# Mutating a minibinder against a GspG domain protein

The target is the type II secretion system protein GspG C-terminal domain-containing protein from a Methylobacteriaceae bacterium.

Target sequence: MVRPAGAVAAAGLLALVSFRAPCALAQGLRDVPSSDVARDRDSHLTAIARTALPIIASLARYRAEHGRCPTLQDRAEFAALLPPGTRIGIPLQDGFELTQGEPAPWMYEASAQNPAQCSLSKKLGWDPDLVYKLDGASAHWFFSPGDGEDDRRVVLDP

Starting binder: MTAEELIEKMKEKYEAHGPPTSIWLLHREYKAEKAKYPDDEEELKKIDEEFAEKFEKLLKEIEQ

Predicted complex (target, then binder):
Amino acid sequence: MVRPAGAVAAAGLLALVSFRAPCALAQGLRDVPSSDVARDRDSHLTAIARTALPIIASLARYRAEHGRCPTLQDRAEFAALLPPGTRIGIPLQDGFELTQGEPAPWMYEASAQNPAQCSLSKKLGWDPDLVYKLDGASAHWFFSPGDGEDDRRVVLDP
Amino acid sequence: MTAEELIEKMKEKYEAHGPPTSIWLLHREYKAEKAKYPDDEEELKKIDEEFAEKFEKLLKEIEQ
């Protein structure tokens, strides 16, 4: 007489999870709810984004000089453009940490498929990230929930 | 303690600033490994046991 209720509940949870797994990459740029696109209401994300501005300037200089985002192979040359006190840390698959010794450094990644595409992200907690995405002339900030929900474009005035 | 239980504890511990990169990379590795066997309960259990050991070791090193 052990069993049936637990099995039914597990099956129901599995079905719900399955319905929440759309392809998020195409939606990250356009499908952000209007209420989440508007403004960083408590200025917290803007303050965090401001810490990336010197790195963003270094990226802009590199891209102006080379016509593309730096890759992991370019890290030594890119490091020469970094602001004082910022250094390249742990390598990632297609990028590297950019750190000043803080617990949650900025993480830089370049697209392996498209040299015009790269990003900076910073952990806001276990799952969520603040993300700056470059795609050619396009530059946008996103809040990434990191829990399977789509990234949401945000307007920050850093 | 299972990898899932350890992950839940780490979520609480690192809620304010996120995990160190080493933990983040290990967790990403764990998720990628599980994704290879989405419906294989036996393999998912083995993966959990393997990564529980890796997470415990890493947490011990970080506490140093």

The structures here are predicted, and the binding outcomes are computed from them rather than measured.

## R28Y

Arg28, on the binder's second helix, only grazes the target's Gln93 and Glu109. What happens with tyrosine in its place?

Prediction: The calculation strongly disfavors the candidate, so the starting design remains the incumbent. No reliable binding mode emerges. A rigid, neutral ring may suit this polar, acidic spot less well than a flexible positive side chain.

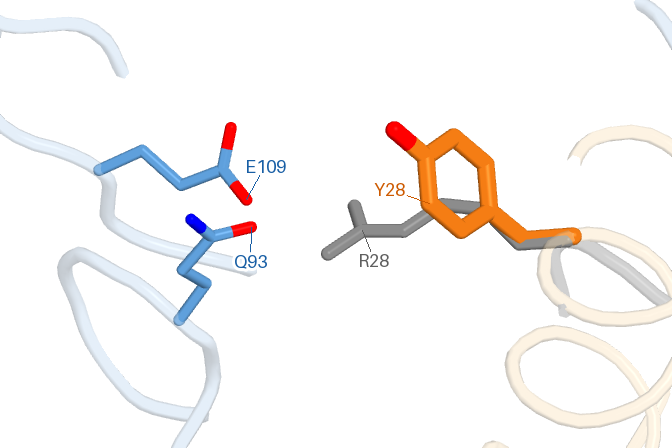
R28Y overlaid on the earlier pose near the target's Gln93 and Glu109, with the old side chain gray, the new one orange and target residues blue. Throughout, dashed lines are the polar contacts of just the one model drawn; the text goes by what most predictions agree on, which may be fewer bonds.

## L25F

Leu25, on the same helix, rests against the target's Leu92. How does the larger phenylalanine fare?

Prediction: It scores far below the incumbent, and Leu25 stays. The binder cannot be placed with confidence, perhaps because this hydrophobic contact has too little room for an aromatic ring.

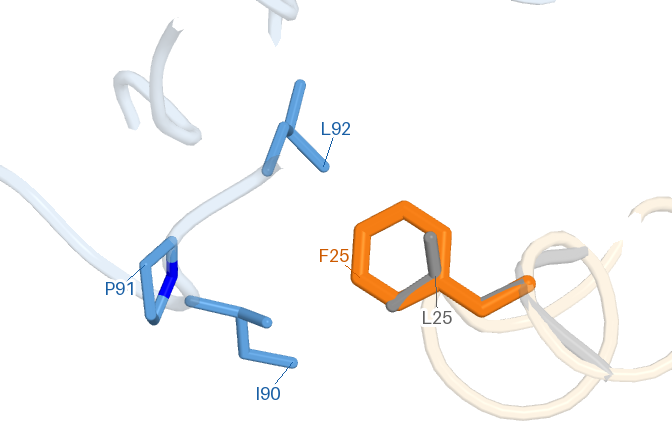
L25F overlaid on the earlier pose beside the target's Ile90, Pro91 and Leu92.

## K11H + Y14D

Lys11 and Tyr14, on the binder's first helix, both lie against the target's Trp126. What follows when they become histidine and aspartate?

Prediction: The pair is predicted to be highly deleterious and is dropped. The pose becomes uncertain. Trading an aromatic neighbor of Trp126 for a small acid could be costly, though the two mutations are not separated.

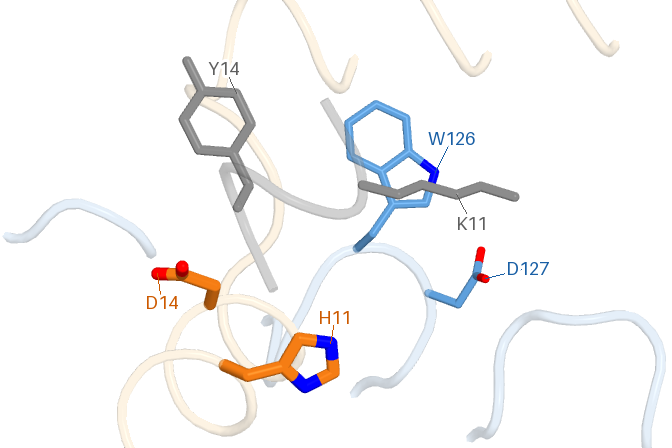
K11H + Y14D overlaid on the earlier pose near the target's Trp126 and Asp127.

## K11L + T21P

The binder's Lys11 touches the target's Trp126, while Thr21, early in the second helix, contacts the target's Ile90 and hydrogen-bonds to its Glu97. What do leucine and proline do here?

Prediction: This is a poorer predicted binder, and the incumbent stands. Leu11 still meets Trp126, but the binder shifts, setting Pro21 against the target's Glu97, Pro105 and Met107. The backbone of the binder's Ser22 now bonds to Glu97, yet its Met10 and Ile23 leave Trp126 and its Trp24 leaves Met107. The lost packing may outweigh the new contacts.

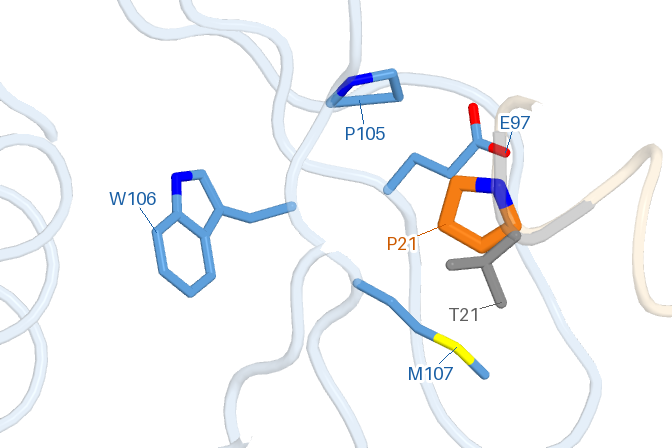
T21P near the target's Glu97, Pro105 and Met107, with the old binder overlaid on the new pose.

## W24R

Trp24, on the binder's second helix, leans on the target's Met107 and Lys123. What is the effect of exchanging it for arginine?

Prediction: The calculation favors W24R, which becomes the incumbent. Arg24 keeps both contacts, reaches the target's Ser121 with hydrogen bonds to its backbone and side chain, and forms a salt bridge with the target's Asp129. The binder's Pro19 also gains contact with Lys123, and its Leu25 with Met107. Arginine probably fits because its hydrocarbon stem preserves packing while its charged tip finds polar partners.

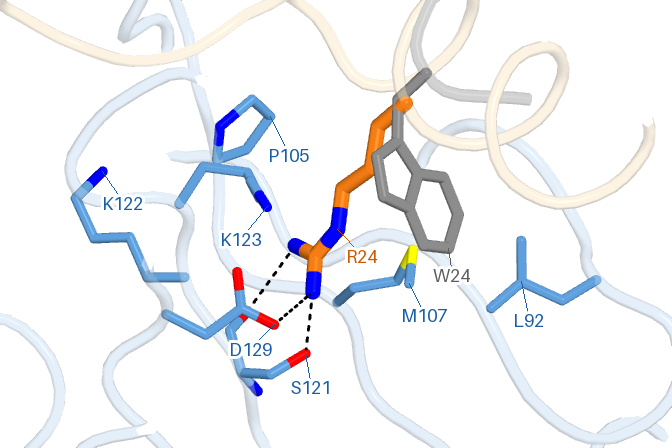
W24R among the target's Met107, Ser121, Lys123 and Asp129.

## H17P

His17, in the loop between the binder's first two helices, brushes the target's Ala104, Lys123, Leu124 and Gly125. How does proline compare?

Prediction: It scores well below the incumbent and is discarded. Pro17 settles against the target's Pro103 and Ala104, but the binder's Arg24 loses its packing against the target's Ser121 and its bond to that residue's backbone. A stiffer loop may pull the arginine out of position.

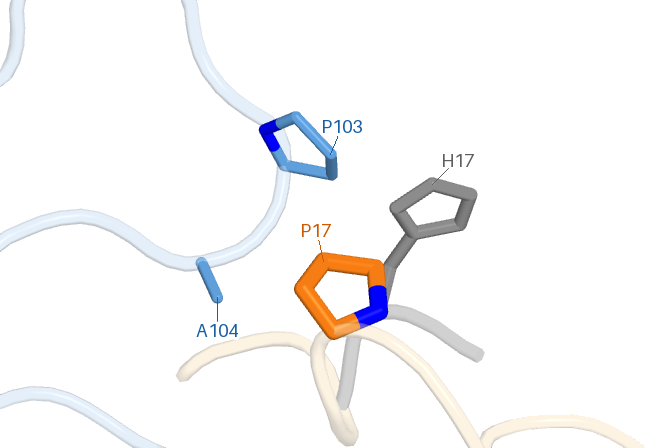
H17P beside the target's Pro103 and Ala104, with the old binder overlaid on the new pose.

## L25I + H27R

On the second helix, Leu25 now touches the target's Leu92 and Met107, and His27 sits against its Trp126. What comes of isoleucine and arginine at these positions?

Prediction: The combination is predicted to be beneficial, and both mutations join W24R in the incumbent. Ile25 retains only the Leu92 contact. Arg27 still lies against Trp126, bonds to its backbone and forms a salt bridge with the target's Asp127. These additions plausibly outweigh repulsion from the target's nearby Lys123, although this candidate cannot divide the credit between the mutations.

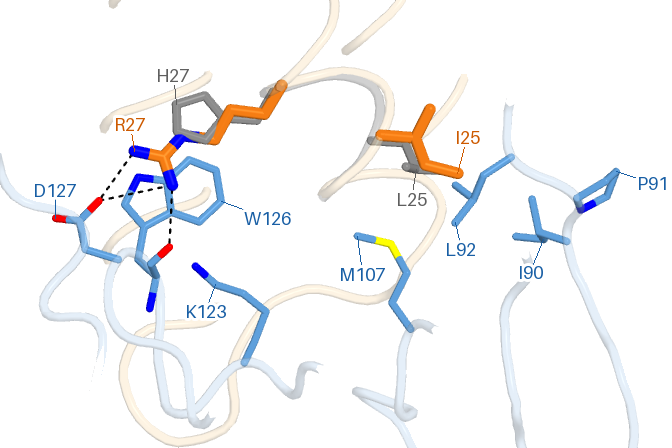
L25I + H27R with the target's Leu92, Met107, Lys123, Trp126 and Asp127.

## A16I + P20Y

In the binder's loop, Ala16 makes glancing contact with the target's Leu124, and Pro20 with its Pro103. What if both grow, to isoleucine and tyrosine?

Prediction: The result is a much poorer predicted binder, and neither mutation is kept. Without a dependable pose, the contacts offer no explanation. Added bulk or the loss of proline might distort the loop.

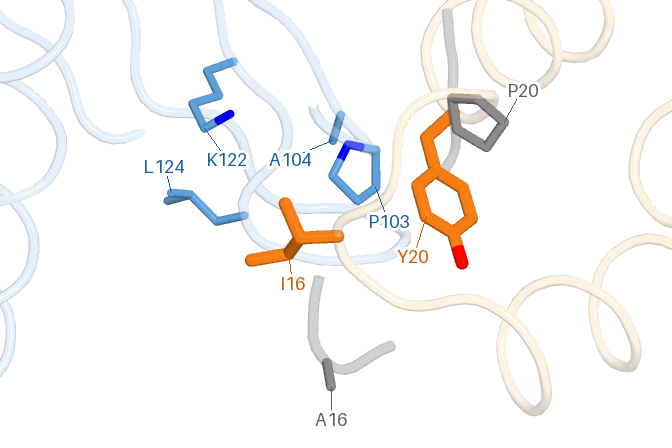
A16I + P20Y overlaid on the earlier pose near the target's Pro103 and Leu124.

## R24W + R27Y

The binder's Arg24 bonds to the target's Ser121 and Asp129, and Arg27 to the target's Trp126 backbone and Asp127. How do aromatic residues perform at both sites?

Prediction: They are heavily disfavored by the calculation, so the arginines stay. In a shifted pose, Trp24 touches the target's Met107, Lys123 and Trp126, and Tyr27 also meets Trp126. The binder's Ile7 loses contact with Trp126, and its Pro19 with Lys123. Ring packing apparently cannot replace the arginines' hydrogen bonds and salt bridges.

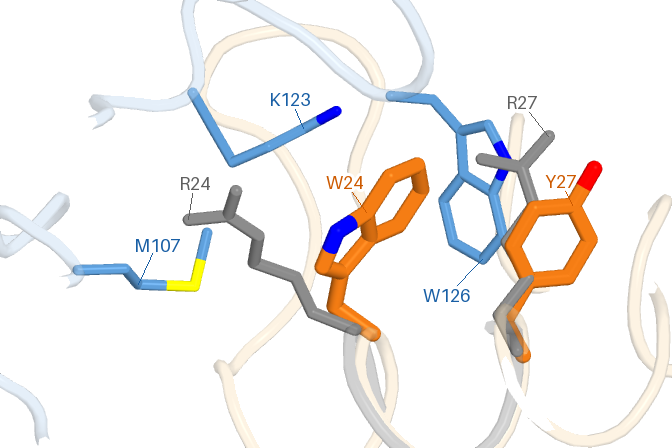
R24W + R27Y near the target's Met107, Lys123 and Trp126, with the old binder overlaid on the new pose.

## E12K + R27Y

Glu12, on the binder's first helix, has no lasting contact with the target, whereas Arg27 engages the target's Trp126 and Asp127. What happens with lysine at 12 and tyrosine at 27?

Prediction: This candidate scores below the incumbent and is set aside. Lys12 finds no steady partner either. Tyr27 keeps the Trp126 packing but loses the backbone bond and salt bridge, making it the likelier cause.

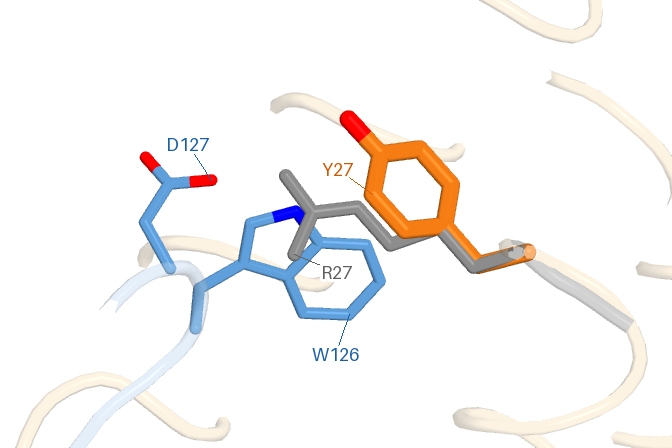
R27Y beside the target's Trp126 and Asp127, with the old binder overlaid on the new pose.

## R27Y

The binder's Arg27 bonds to the target's Trp126 and Asp127 but also sits near its positive Lys123. What does neutral tyrosine do alone?

Prediction: R27Y is predicted to be deleterious, and Arg27 remains. Tyr27 simply rests against Trp126. Relief from the like charge seems to be worth less than the polar bonds given up.

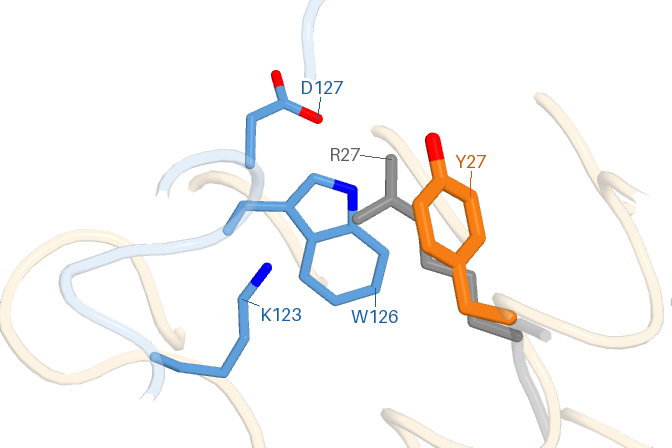
R27Y with the target's Lys123, Trp126 and Asp127.

## R24W

The binder's Arg24 lies along the target's Met107 and Lys123 and bonds to its Ser121 and Asp129. How does the original tryptophan fare with Ile25 and Arg27 present?

Prediction: The reversion scores far below the incumbent and is rejected. Trp24 preserves the packing but none of the polar bonds. The binder moves, with Thr21 leaving the target's Ile90 and bonding to Lys123, and His17 meeting the target's Pro103. This suggests that Arg24 helps hold the pose in place.

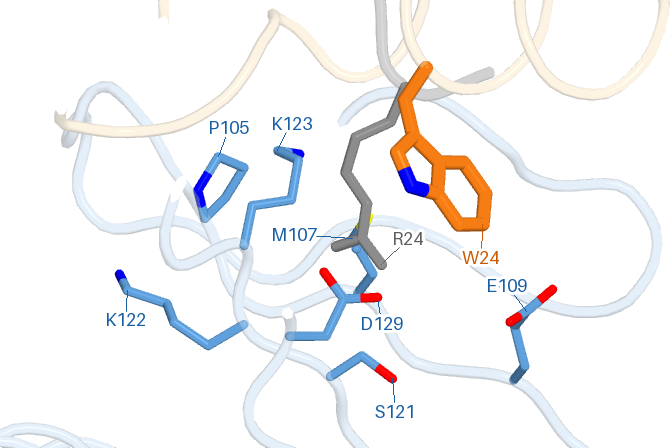
R24W among the target's Met107, Ser121, Lys123 and Asp129.

## G18D + R28K

Gly18, in the binder's loop, skims the target's Ala104 and the stretch from Lys123 to Trp126. The binder's Arg28 by now forms a salt bridge with the target's Glu109. What do aspartate at 18 and lysine at 28 bring?

Prediction: Together they make a far poorer predicted binder, leaving the incumbent unchanged. No trustworthy pose is found. Crowding at the loop or a shorter reach toward Glu109 could each contribute.

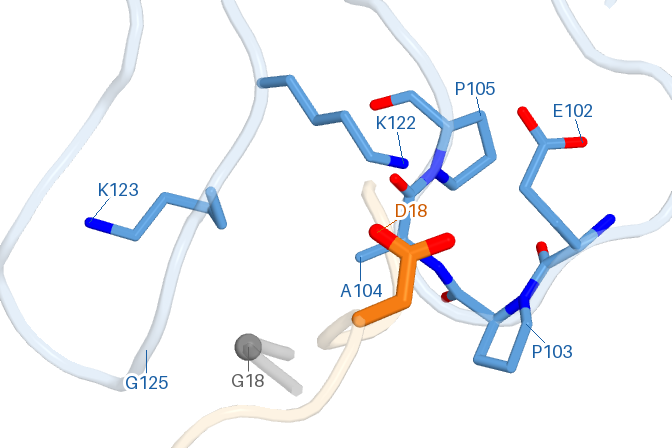
G18D overlaid on the earlier pose near the target's Ala104, Lys123 and Gly125.

## G18D

The binder's Gly18 lightly touches the target's Ala104 and its Lys123 to Trp126 segment. What does aspartate do when Arg28 is left in place?

Prediction: The mutation is strongly disfavored by the calculation, and Gly18 stays. It is enough by itself to leave the pose uncertain. There may be no room for a charged side chain, or the loop may need a backbone shape that glycine adopts most easily.

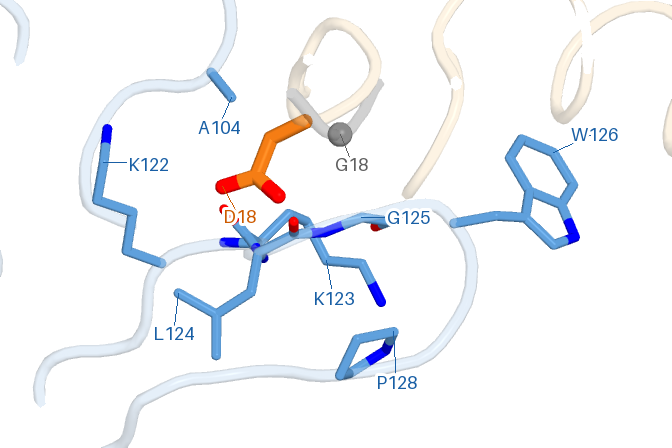
G18D overlaid on the earlier pose beside the target's Ala104, Leu124, Gly125 and Trp126.

## P20I + R24L

The binder's Pro20 just reaches the target's Pro103, while Arg24 bonds to the target's Ser121 and Asp129. How do isoleucine and leucine compare?

Prediction: The pair is predicted to be severely deleterious and is not carried forward. No clear binding mode appears. Leucine cannot make arginine's polar bonds, a likely cost, though the loop mutation may matter too.

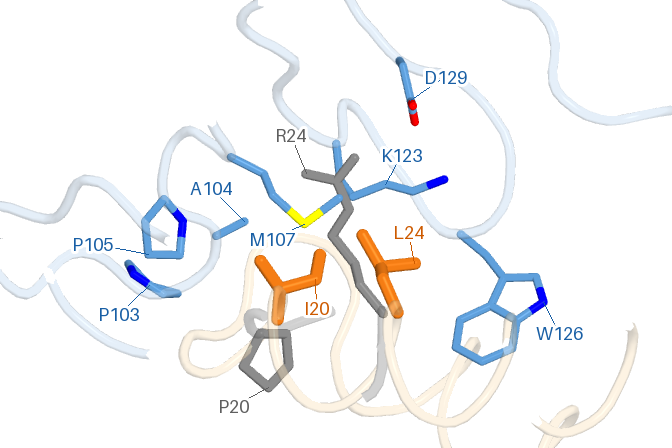
P20I + R24L overlaid on the earlier pose near the target's Pro103, Met107 and Asp129.

## Y14S + R24Y

The binder's Tyr14 flanks the target's Trp126, and Arg24 pairs with the target's Asp129. What results from serine at 14 and tyrosine at 24?

Prediction: The incumbent scores far above this candidate and is retained. The modelled complex is unreliable. Serine presumably covers less of Trp126, and tyrosine cannot form the salt bridge, but their separate effects are unknown.

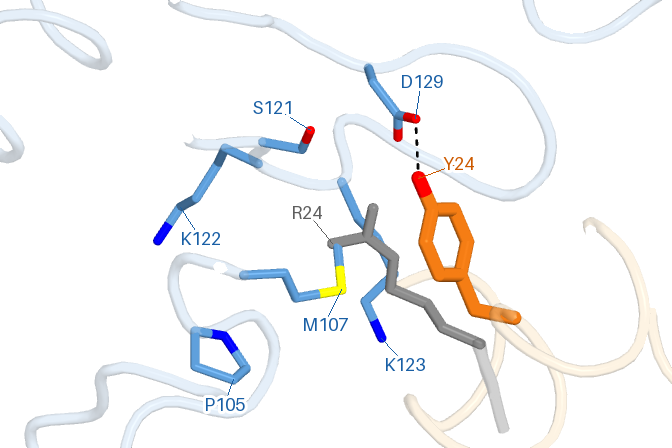
R24Y among the target's Met107, Ser121, Lys123 and Asp129.

## R28K

The binder's Arg28 forms a salt bridge with the target's Glu109. What changes when lysine alone replaces it?

Prediction: R28K is disfavored by the calculation, so Arg28 stays. Lys28 keeps the salt bridge, and the contacts therefore do not explain the drop. Arginine's longer reach and broader charged group may give better geometry.

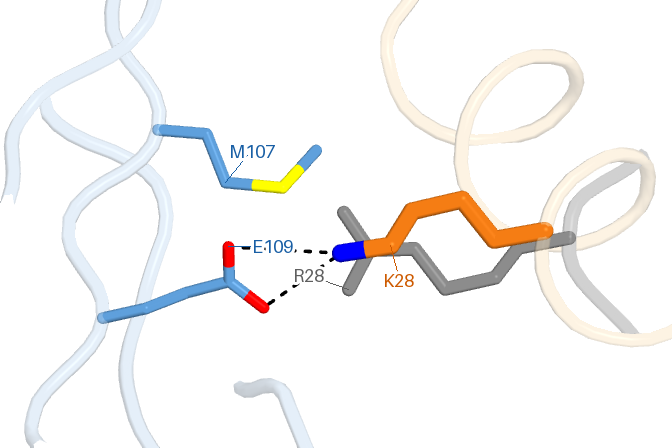
R28K beside the target's Met107 and Glu109.

## M10S + I23E

Met10 on the binder's first helix and Ile23 on its second both press against the target's Trp126. How do serine and glutamate fare there?

Prediction: This is a much poorer predicted binder, and the incumbent holds. No convincing pose emerges. A small polar residue and an acid probably erode the hydrophobic surface that receives Trp126, and may also loosen packing between the helices.

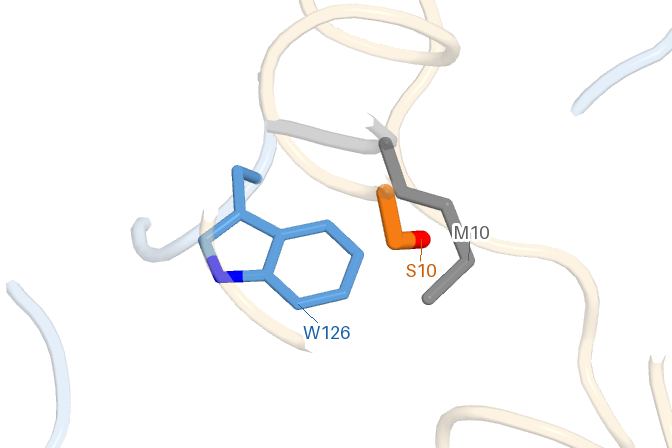
M10S next to the target's Trp126.

## The final design: W24R + L25I + H27R

The best design carries these three mutations, scores far above the starting binder and has a confidently predicted interface.

Final sequence: MTAEELIEKMKEKYEAHGPPTSIRILRREYKAEKAKYPDDEEELKKIDEEFAEKFEKLLKEIEQ

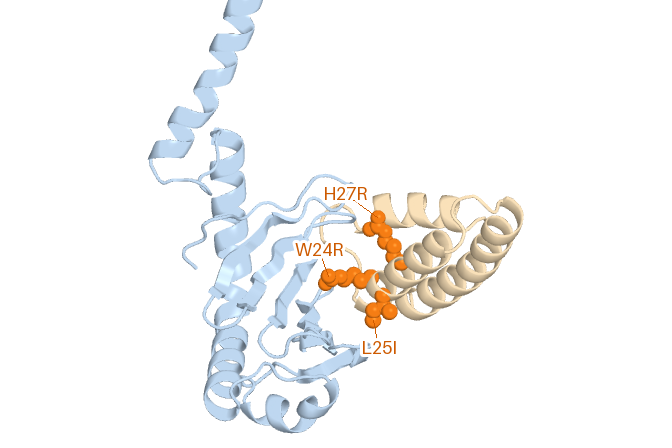
The whole final complex, with the target pale blue, the binder pale orange and the side chains changed by W24R + L25I + H27R as orange spheres.

## What this target wants from a binder

The predictions favor a largely hydrophobic cradle for the target's Trp126, built from the binder's Ile7, Met10, Lys11, Tyr14, Pro19 and Ile23. Candidates that put small polar or acidic residues into it score much lower, although each carries more than one mutation.

Along the binder's second helix, they favor arginines that reach the target's acidic residues: Arg24 to Asp129, Arg27 to Asp127 and Arg28 to Glu109. Arg24 and Arg27 also combine packing with hydrogen bonds to the target's backbone. Aromatic replacements are disfavored at all three positions, and even lysine falls short at 28. Nearby, the preferred design has Thr21 hydrogen-bonding to the target's Glu97, and an aliphatic residue at 25, rather than phenylalanine, against the target's Leu92.

Finally, the predictions favor leaving the binder's loop as it is, with histidine at 17 and glycine at 18. Although these residues touch the target only lightly, proline at 17 and aspartate at 18 each carry a large predicted cost, as does adding bulk at 16 and 20 together.